Designing an antibody Fv against the Link domain of mouse HAPLN3

The target is the Link domain of mouse hyaluronan and proteoglycan link protein 3 (HAPLN3). The site combines an aromatic helical patch, strands bearing basic residues, and proline-rich loops.

Target sequence: GRVYYLENPKKLTLLEAREACQEDGAQISTVGQLFAAWKFRGLDRCDAGWLADGSARYPIVHPRLNCGPPEPGVRTFGFPDPHTRYGVYCYV

Starting design: VH: QVQLVQSGAEVKKPGASVKVSCKAFGYTLTHYNMHWVRQAPGQGLEWVGWIFPYNGNTNYAQKFQGRVTMTRDTSISTAYMELSRLRSDDTAVYYCARESHEFPALDIWGQGTMVTVSS VL: DIQMTQSPSSVSASVGDRVTIACRASESTDDLLNWYQQRPGKAPQLLIYADDFLESGVPSRFSGSGSGTDFTLTINSLQPEDFATYYCQQRFGRTVTFGGGTKLEIK

Predicted complex (target, then binder):
Amino acid sequence: GRVYYLENPKKLTLLEAREACQEDGAQISTVGQLFAAWKFRGLDRCDAGWLADGSARYPIVHPRLNCGPPEPGVRTFGFPDPHTRYGVYCYV
Amino acid sequence: QVQLVQSGAEVKKPGASVKVSCKAFGYTLTHYNMHWVRQAPGQGLEWVGWIFPYNGNTNYAQKFQGRVTMTRDTSISTAYMELSRLRSDDTAVYYCARESHEFPALDIWGQGTMVTVSS
Amino acid sequence: DIQMTQSPSSVSASVGDRVTIACRASESTDDLLNWYQQRPGKAPQLLIYADDFLESGVPSRFSGSGSGTDFTLTINSLQPEDFATYYCQQRFGRTVTFGGGTKLEIK
Repeated sequence: GRVYYLENPKKLTLLEAREACQEDGAQISTVGQLFAAWKFRGLDRCDAGWLADGSARYPIVHPRLNCGPPEPGVRTFGFPDPHTRYGVYCYV
Repeated sequence: QVQLVQSGAEVKKPGASVKVSCKAFGYTLTHYNMHWVRQAPGQGLEWVGWIFPYNGNTNYAQKFQGRVTMTRDTSISTAYMELSRLRSDDTAVYYCARESHEFPALDIWGQGTMVTVSS
Repeated sequence: DIQMTQSPSSVSASVGDRVTIACRASESTDDLLNWYQQRPGKAPQLLIYADDFLESGVPSRFSGSGSGTDFTLTINSLQPEDFATYYCQQRFGRTVTFGGGTKLEIK
């Protein structure tokens, strides 16, 4: 399977994010799937996206200016209100 | 080095409140979720809740809803847990623990704070 | 809420033995599982995260496996420092659940 950030013209609520992945022939990614993509496939995006557990996160291999903390990792915005708008990470 | 240092032991009477502090060293408090976990004498680990210090959002175990409040002061890199209406079965060691960025696991733990509730 | 059941609750073993500890979730979460070690009188320490990744500094005699609802921790060739209590832990959405613990004692 492959994790990817869904290229969508609009940011999405959690419900919309689940639907958008399904419409693209995928499922919304779990934290474990995003972790594996970050750790083993080098997925690096400075774009917060919804995950299946209702968290919003972004994966960074190479820290950089204007992109959060100086440490690499699967960064977190916690568990935002489900009506907040973010991108989404999908899994096929 | 990264570490969490907690406030000292507390002895309280039933009905009182206790506020335990957890100061972060060697990392930026607002970048990581902070969990609180307690352990009664001779018993297992029990999750109390988490706070995300960046925005102050919290989530508490249902058992503690209405009695626990988790806060933080980012200017001094410190998280707090306050437990009210104490009972004798709240006697426990209370730990703060940081959630890692690699995967949501508790990678750094404080030394624990013993809270004893006795009449 | 998810319940995590550990078995056995205690086990006696000798230095050099191989021990397995089981952890069962009451339902599948599609999330990965973590293991913690707690030596007597000490705070817990992360041992294994995301089912089978060893935390930095953890010896290779420790391993994790499992999926779905059934997970195991295996310790090959027990050492004196391994006599401790072991806890599994998983998340379901916003909540966190620990297993009841397994105490590993000297035989």

Antibody residues are marked heavy or light, and numbering is sequential along each chain shown. At the start, heavy F103 and light Y49, A50 and F53 surround target F35, while heavy W50 and light R94 meet target F79. Heavy E99 and light R91 form salt bridges with target R57 and D53, respectively.

Each step alters the incumbent, the best design so far. All structures and outcomes here are computed predictions, untested in the laboratory.

1. Problem: What does heavy F103->V + light R91->Q do? Solution: Predicted binding is about the same, so the starting design stays. The smaller valine still touches target F35, though light Y49 no longer does. Glutamine gives up the salt bridge to target D53 but removes a positive charge near target R57. New hydrogen bonds, from heavy Y32 to target E71 and light D30 to the target G32 backbone, may offset the losses.

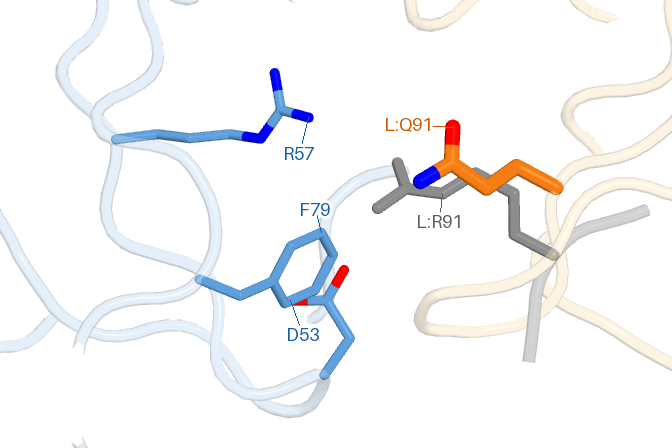
Light R91->Q by target D53, R57 and F79, with the old side chain gray, the new one orange and target residues blue. In every panel, a dashed line is a polar contact in that particular model; the description keeps to bonds found in a majority of the models.

2. Problem: How does light D30->H + light R91->K fare? Solution: It is a far poorer predicted binder and is dropped. Previously, light D30 grazes target T30 and light R91 pairs with target D53. Lysine keeps the positive charge, but the variant cannot be placed reliably on the target, so contacts offer no explanation.

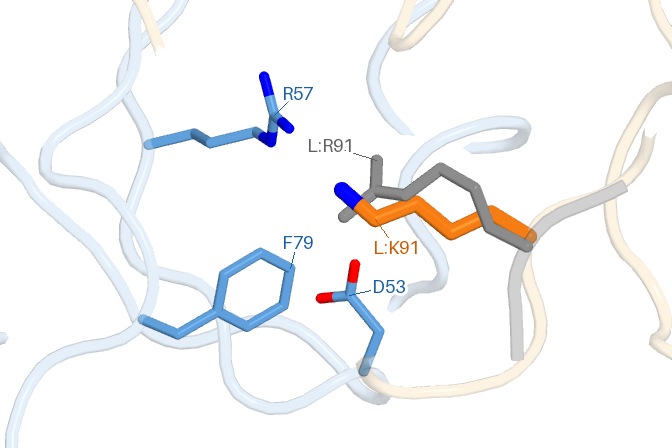
Light R91->K near target D53, R57 and F79.

3. Problem: What follows from heavy H101->F in CDR-H3? Solution: Predicted affinity decreases, and histidine stays. Phenylalanine keeps the contact with target P69 and the backbone hydrogen bond to target V74, and also reaches target E71 and R75. A nonpolar ring may suit those charged neighbours poorly.

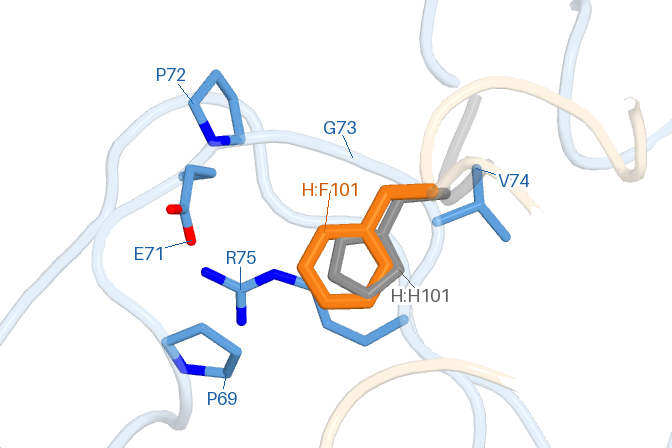
Heavy H101->F among target P69, E71, V74 and R75.

4. Problem: What is the effect of heavy H31->Y in CDR-H1? Solution: The predicted effect is positive, and this variant becomes the incumbent. Both rings rest on target P69, with no new partner to explain the gain. The larger tyrosine plausibly stacks better against proline.

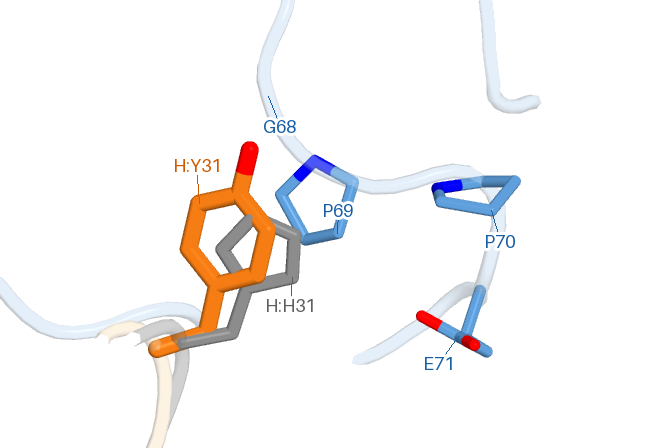
Heavy H31->Y beside target G68, P69, P70 and E71.

5. Problem: How does light R91->P in CDR-L3 compare? Solution: Predicted affinity is essentially unchanged, and arginine is retained. Proline makes no lasting target contact. Losing attraction to target D53 may be balanced by relief of repulsion from target R57 and by new contacts, including a hydrogen bond from heavy H101 to target E71.

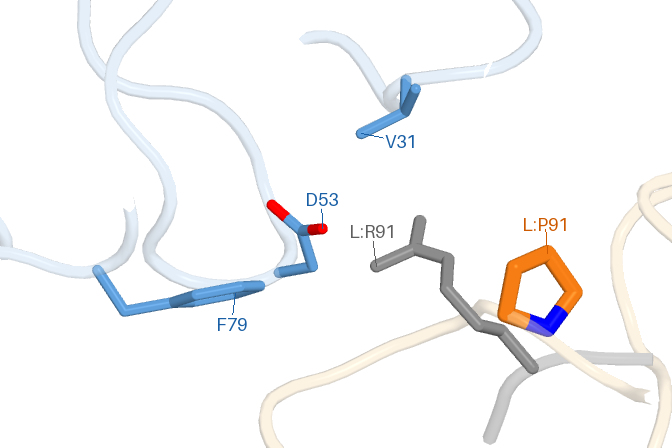
Light R91->P with target V31, D53 and F79.

6. Problem: What happens with heavy F52->H + light D30->T? Solution: Predicted binding is much weaker, so the incumbent stands. Heavy F52 lies across target T76, F77 and G78; histidine keeps the latter contacts but hydrogen-bonds to the T76 backbone instead of packing there. Light position 30 still touches target T30. Losing either the hydrophobic ring or the acidic charge could be responsible.

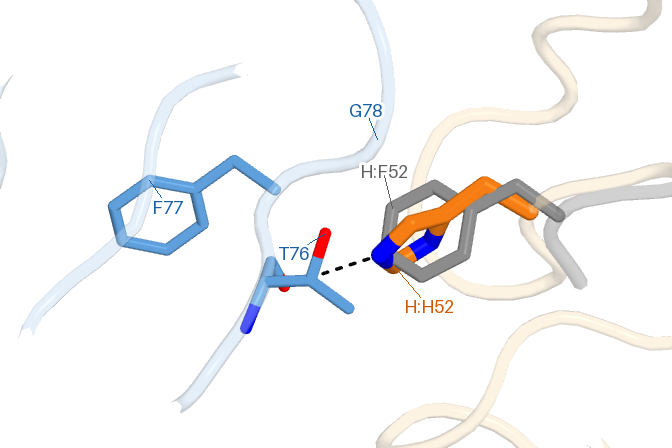
Heavy F52->H against target T76, F77 and G78.

7. Problem: Where does heavy H101->S + light R91->Q lead? Solution: Predicted binding stays level, and neither replacement is kept. Serine trades packing against target G73 and R75 for a hydrogen bond to the target P72 backbone, preserving the backbone bond to V74. Glutamine leaves target D53 and R57 for F79. These exchanges may cancel.

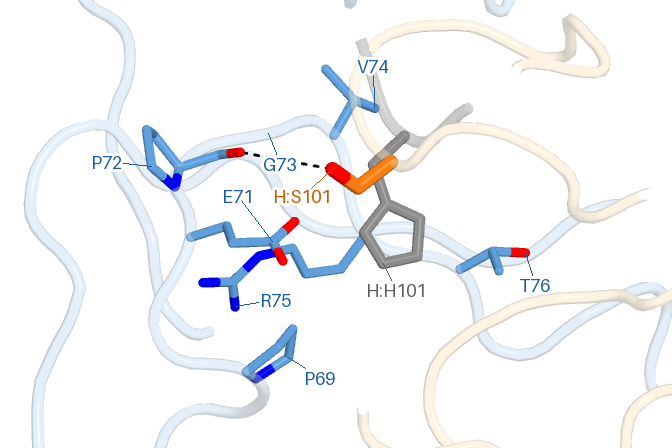
Heavy H101->S alongside target P72, G73, V74 and R75.

8. Problem: What does heavy E102->M in CDR-H3 do? Solution: The variant is predicted to bind worse and is discarded. Both side chains lie against target W38, so packing does not explain the decline. Glutamate's charge or polarity may matter here.

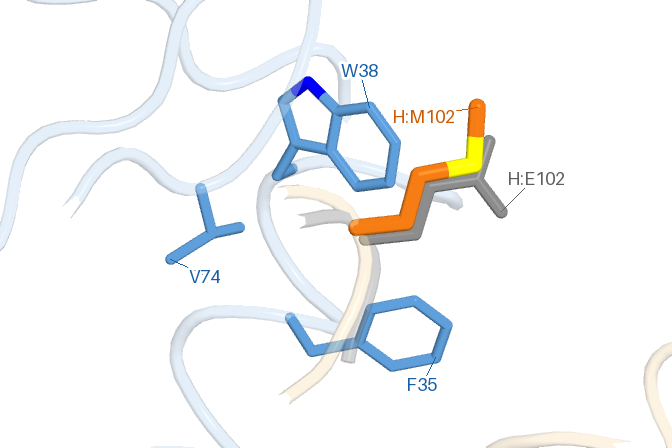
Heavy E102->M near target F35, W38 and V74.

9. Problem: How does light F53->W + light R94->F fare? Solution: Predicted affinity decreases sharply, leaving the incumbent in place. Tryptophan retains the contacts with target F35, K39 and F40, and phenylalanine takes arginine's place against target F79. Since the partners are unchanged, extra bulk or lost charge is only a possible cause.

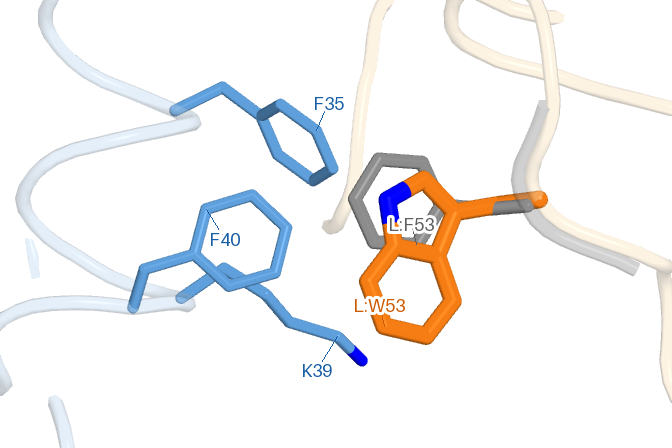
Light F53->W against target F35, K39 and F40.

10. Problem: What comes of heavy N57->W in CDR-H2? Solution: The predicted effect is negative, so asparagine remains. It only brushes target F79, whereas tryptophan covers F79 and P80. However, light D31 now sits near target D53, and repulsion between these acids may help outweigh the added packing.

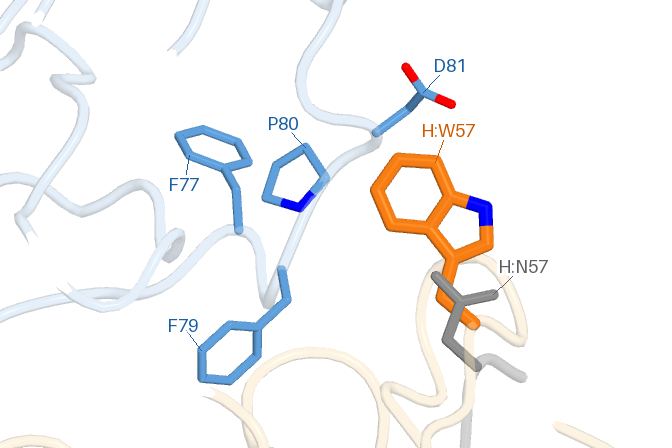
Heavy N57->W by target F77, F79, P80 and D81.

11. Problem: What about heavy H101->T + heavy E102->S? Solution: This is a poorer predicted binder and is set aside. Threonine keeps the backbone bond to target V74 and contact with R75 but loses G73, while serine still meets target W38. Light F53 also loses target K39. Reduced packing may be the cost, though neither replacement is isolated.

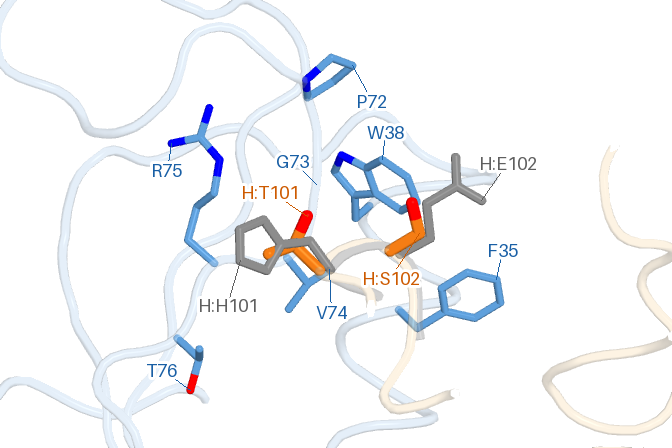
Heavy H101->T + heavy E102->S with target W38, G73, V74 and R75.

12. Problem: How does heavy N55->D + heavy H101->S compare? Solution: Predicted binding is stronger, and both replacements join the incumbent. Serine again swaps packing for a hydrogen bond to the target P72 backbone, keeping the bond to V74. Heavy position 55, in CDR-H2, has no stable target contact before or after, though its new charge could act at a distance. Serine had a different partner in step 7, so the credit cannot be assigned.

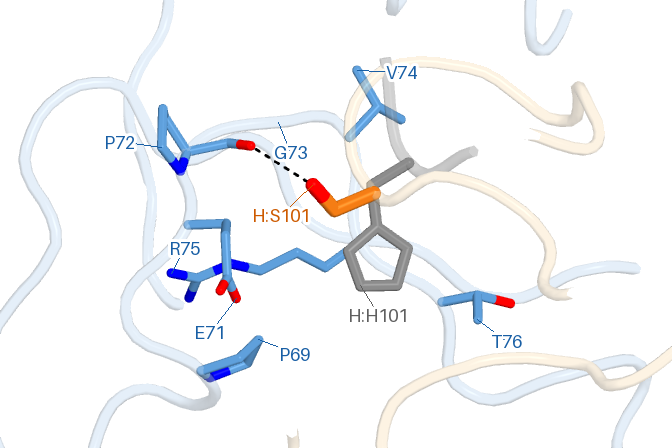
Heavy H101->S beside target P72, G73, V74 and R75.

13. Problem: What is the effect of light R91->A? Solution: Predicted affinity decreases, and arginine stays. Alanine loses the salt bridge to target D53 and finds no other partner. Yet proline and glutamine also lost that bridge in earlier designs without a net penalty, so the bridge alone cannot explain this result.

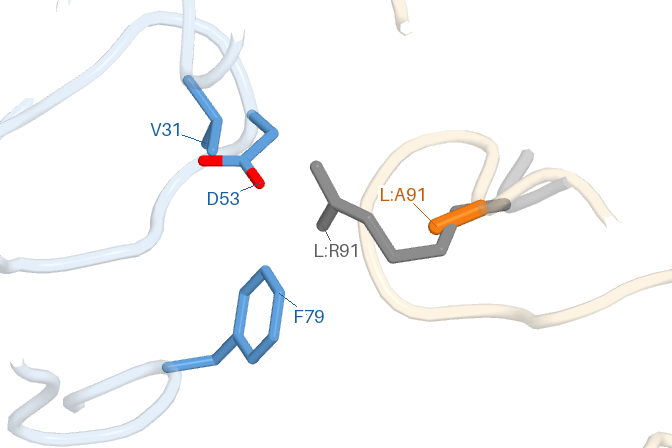
Light R91->A near target V31, D53 and F79.

14. Problem: What follows from heavy L29->F + heavy N33->M in CDR-H1? Solution: The variant is predicted to bind better and becomes the incumbent. Neither original residue holds a target contact, but methionine now joins heavy W50 and light R94 around target F79. Its flexible, nonpolar side chain plausibly suits that ring. Heavy F29 remains off the target, though it could help by shaping the loop.

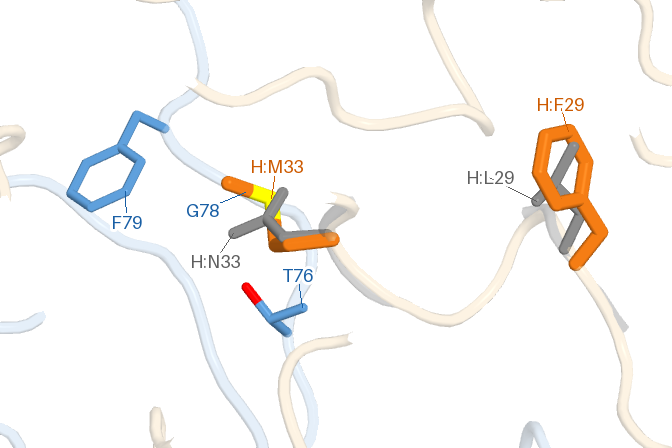
Heavy L29->F + heavy N33->M with target T76, G78 and F79.

15. Problem: What happens with heavy Y31->F + heavy P104->Q? Solution: Predicted binding is weaker, and the pair is rejected. Phenylalanine, like tyrosine, covers target G68 and P69. Glutamine keeps proline's contact with target V31 and hydrogen-bonds to target R57, but heavy E99 loses its salt bridge to R57 and heavy S101 its bond to target P72. Removing proline may unsettle CDR-H3, although the missing tyrosine hydroxyl could also count.

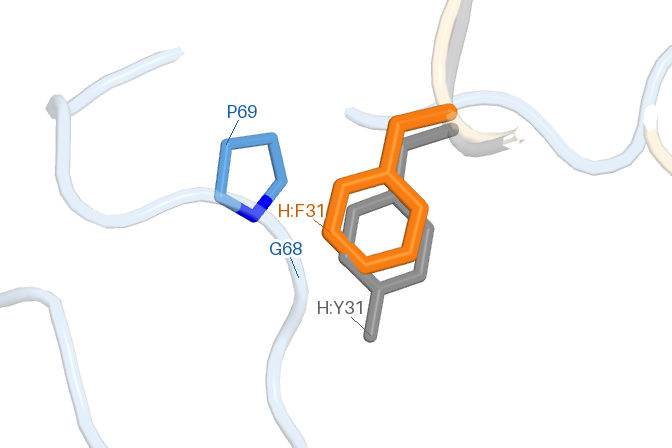
Heavy Y31->F against target G68 and P69.

16. Problem: What does heavy Y31->H + heavy E102->D do? Solution: The predicted effect is negative, so the incumbent holds. Histidine still meets target G68 and P69, and aspartate touches target F35 as well as W38. However, hydrogen bonds vanish between heavy Y32 and target E71, and between heavy S101 and target P72 and V74. Reversing step 4 probably contributes, and the shorter acid may displace CDR-H3.

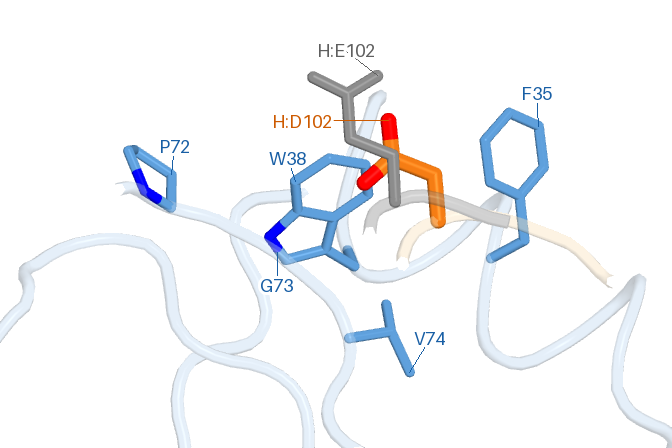
Heavy E102->D among target F35, W38, P72 and V74.

The best design comes from step 14 and carries heavy L29->F + H31->Y + N33->M + N55->D + H101->S, with the light chain unchanged. It is a far better predicted binder than the start, and its interface is modelled with confidence.

Final design: VH: QVQLVQSGAEVKKPGASVKVSCKAFGYTFTYYMMHWVRQAPGQGLEWVGWIFPYDGNTNYAQKFQGRVTMTRDTSISTAYMELSRLRSDDTAVYYCARESSEFPALDIWGQGTMVTVSS VL: DIQMTQSPSSVSASVGDRVTIACRASESTDDLLNWYQQRPGKAPQLLIYADDFLESGVPSRFSGSGSGTDFTLTINSLQPEDFATYYCQQRFGRTVTFGGGTKLEIK

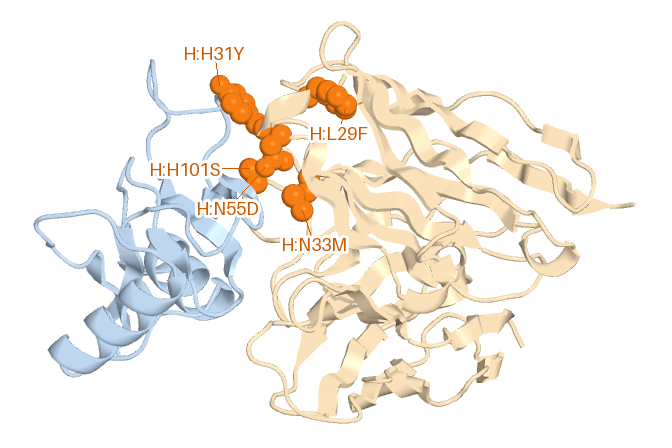
The final complex, with the target pale blue, the binder pale orange and side chains that differ from the start as orange spheres.

For this target, the predictions favor nonpolar cover over its exposed rings: tyrosine at heavy 31 on target P69, phenylalanine at heavy 52 on target F77, heavy M33 and W50 around target F79, and heavy F103 and light F53 against target F35. In CDR-H3, they favor a small polar serine at heavy 101 bonding to the target backbone, glutamates at heavy 99 and 102 facing target R57 and W38, and proline at heavy 104 on target V31. Light R91 pairs with target D53, and although some replacements are tolerated, none improves on it. Among the gains, only heavy Y31 is isolated; heavy D55 with S101, and heavy F29 with M33, are supported as pairs.

The predictions disfavor heavy F101, M102 and W57, and light A91. The steepest predicted losses come from paired replacements: light H30 with K91, heavy H52 with light T30, and light W53 with F94. A bigger side chain or an extra contact does not by itself bring stronger predicted binding.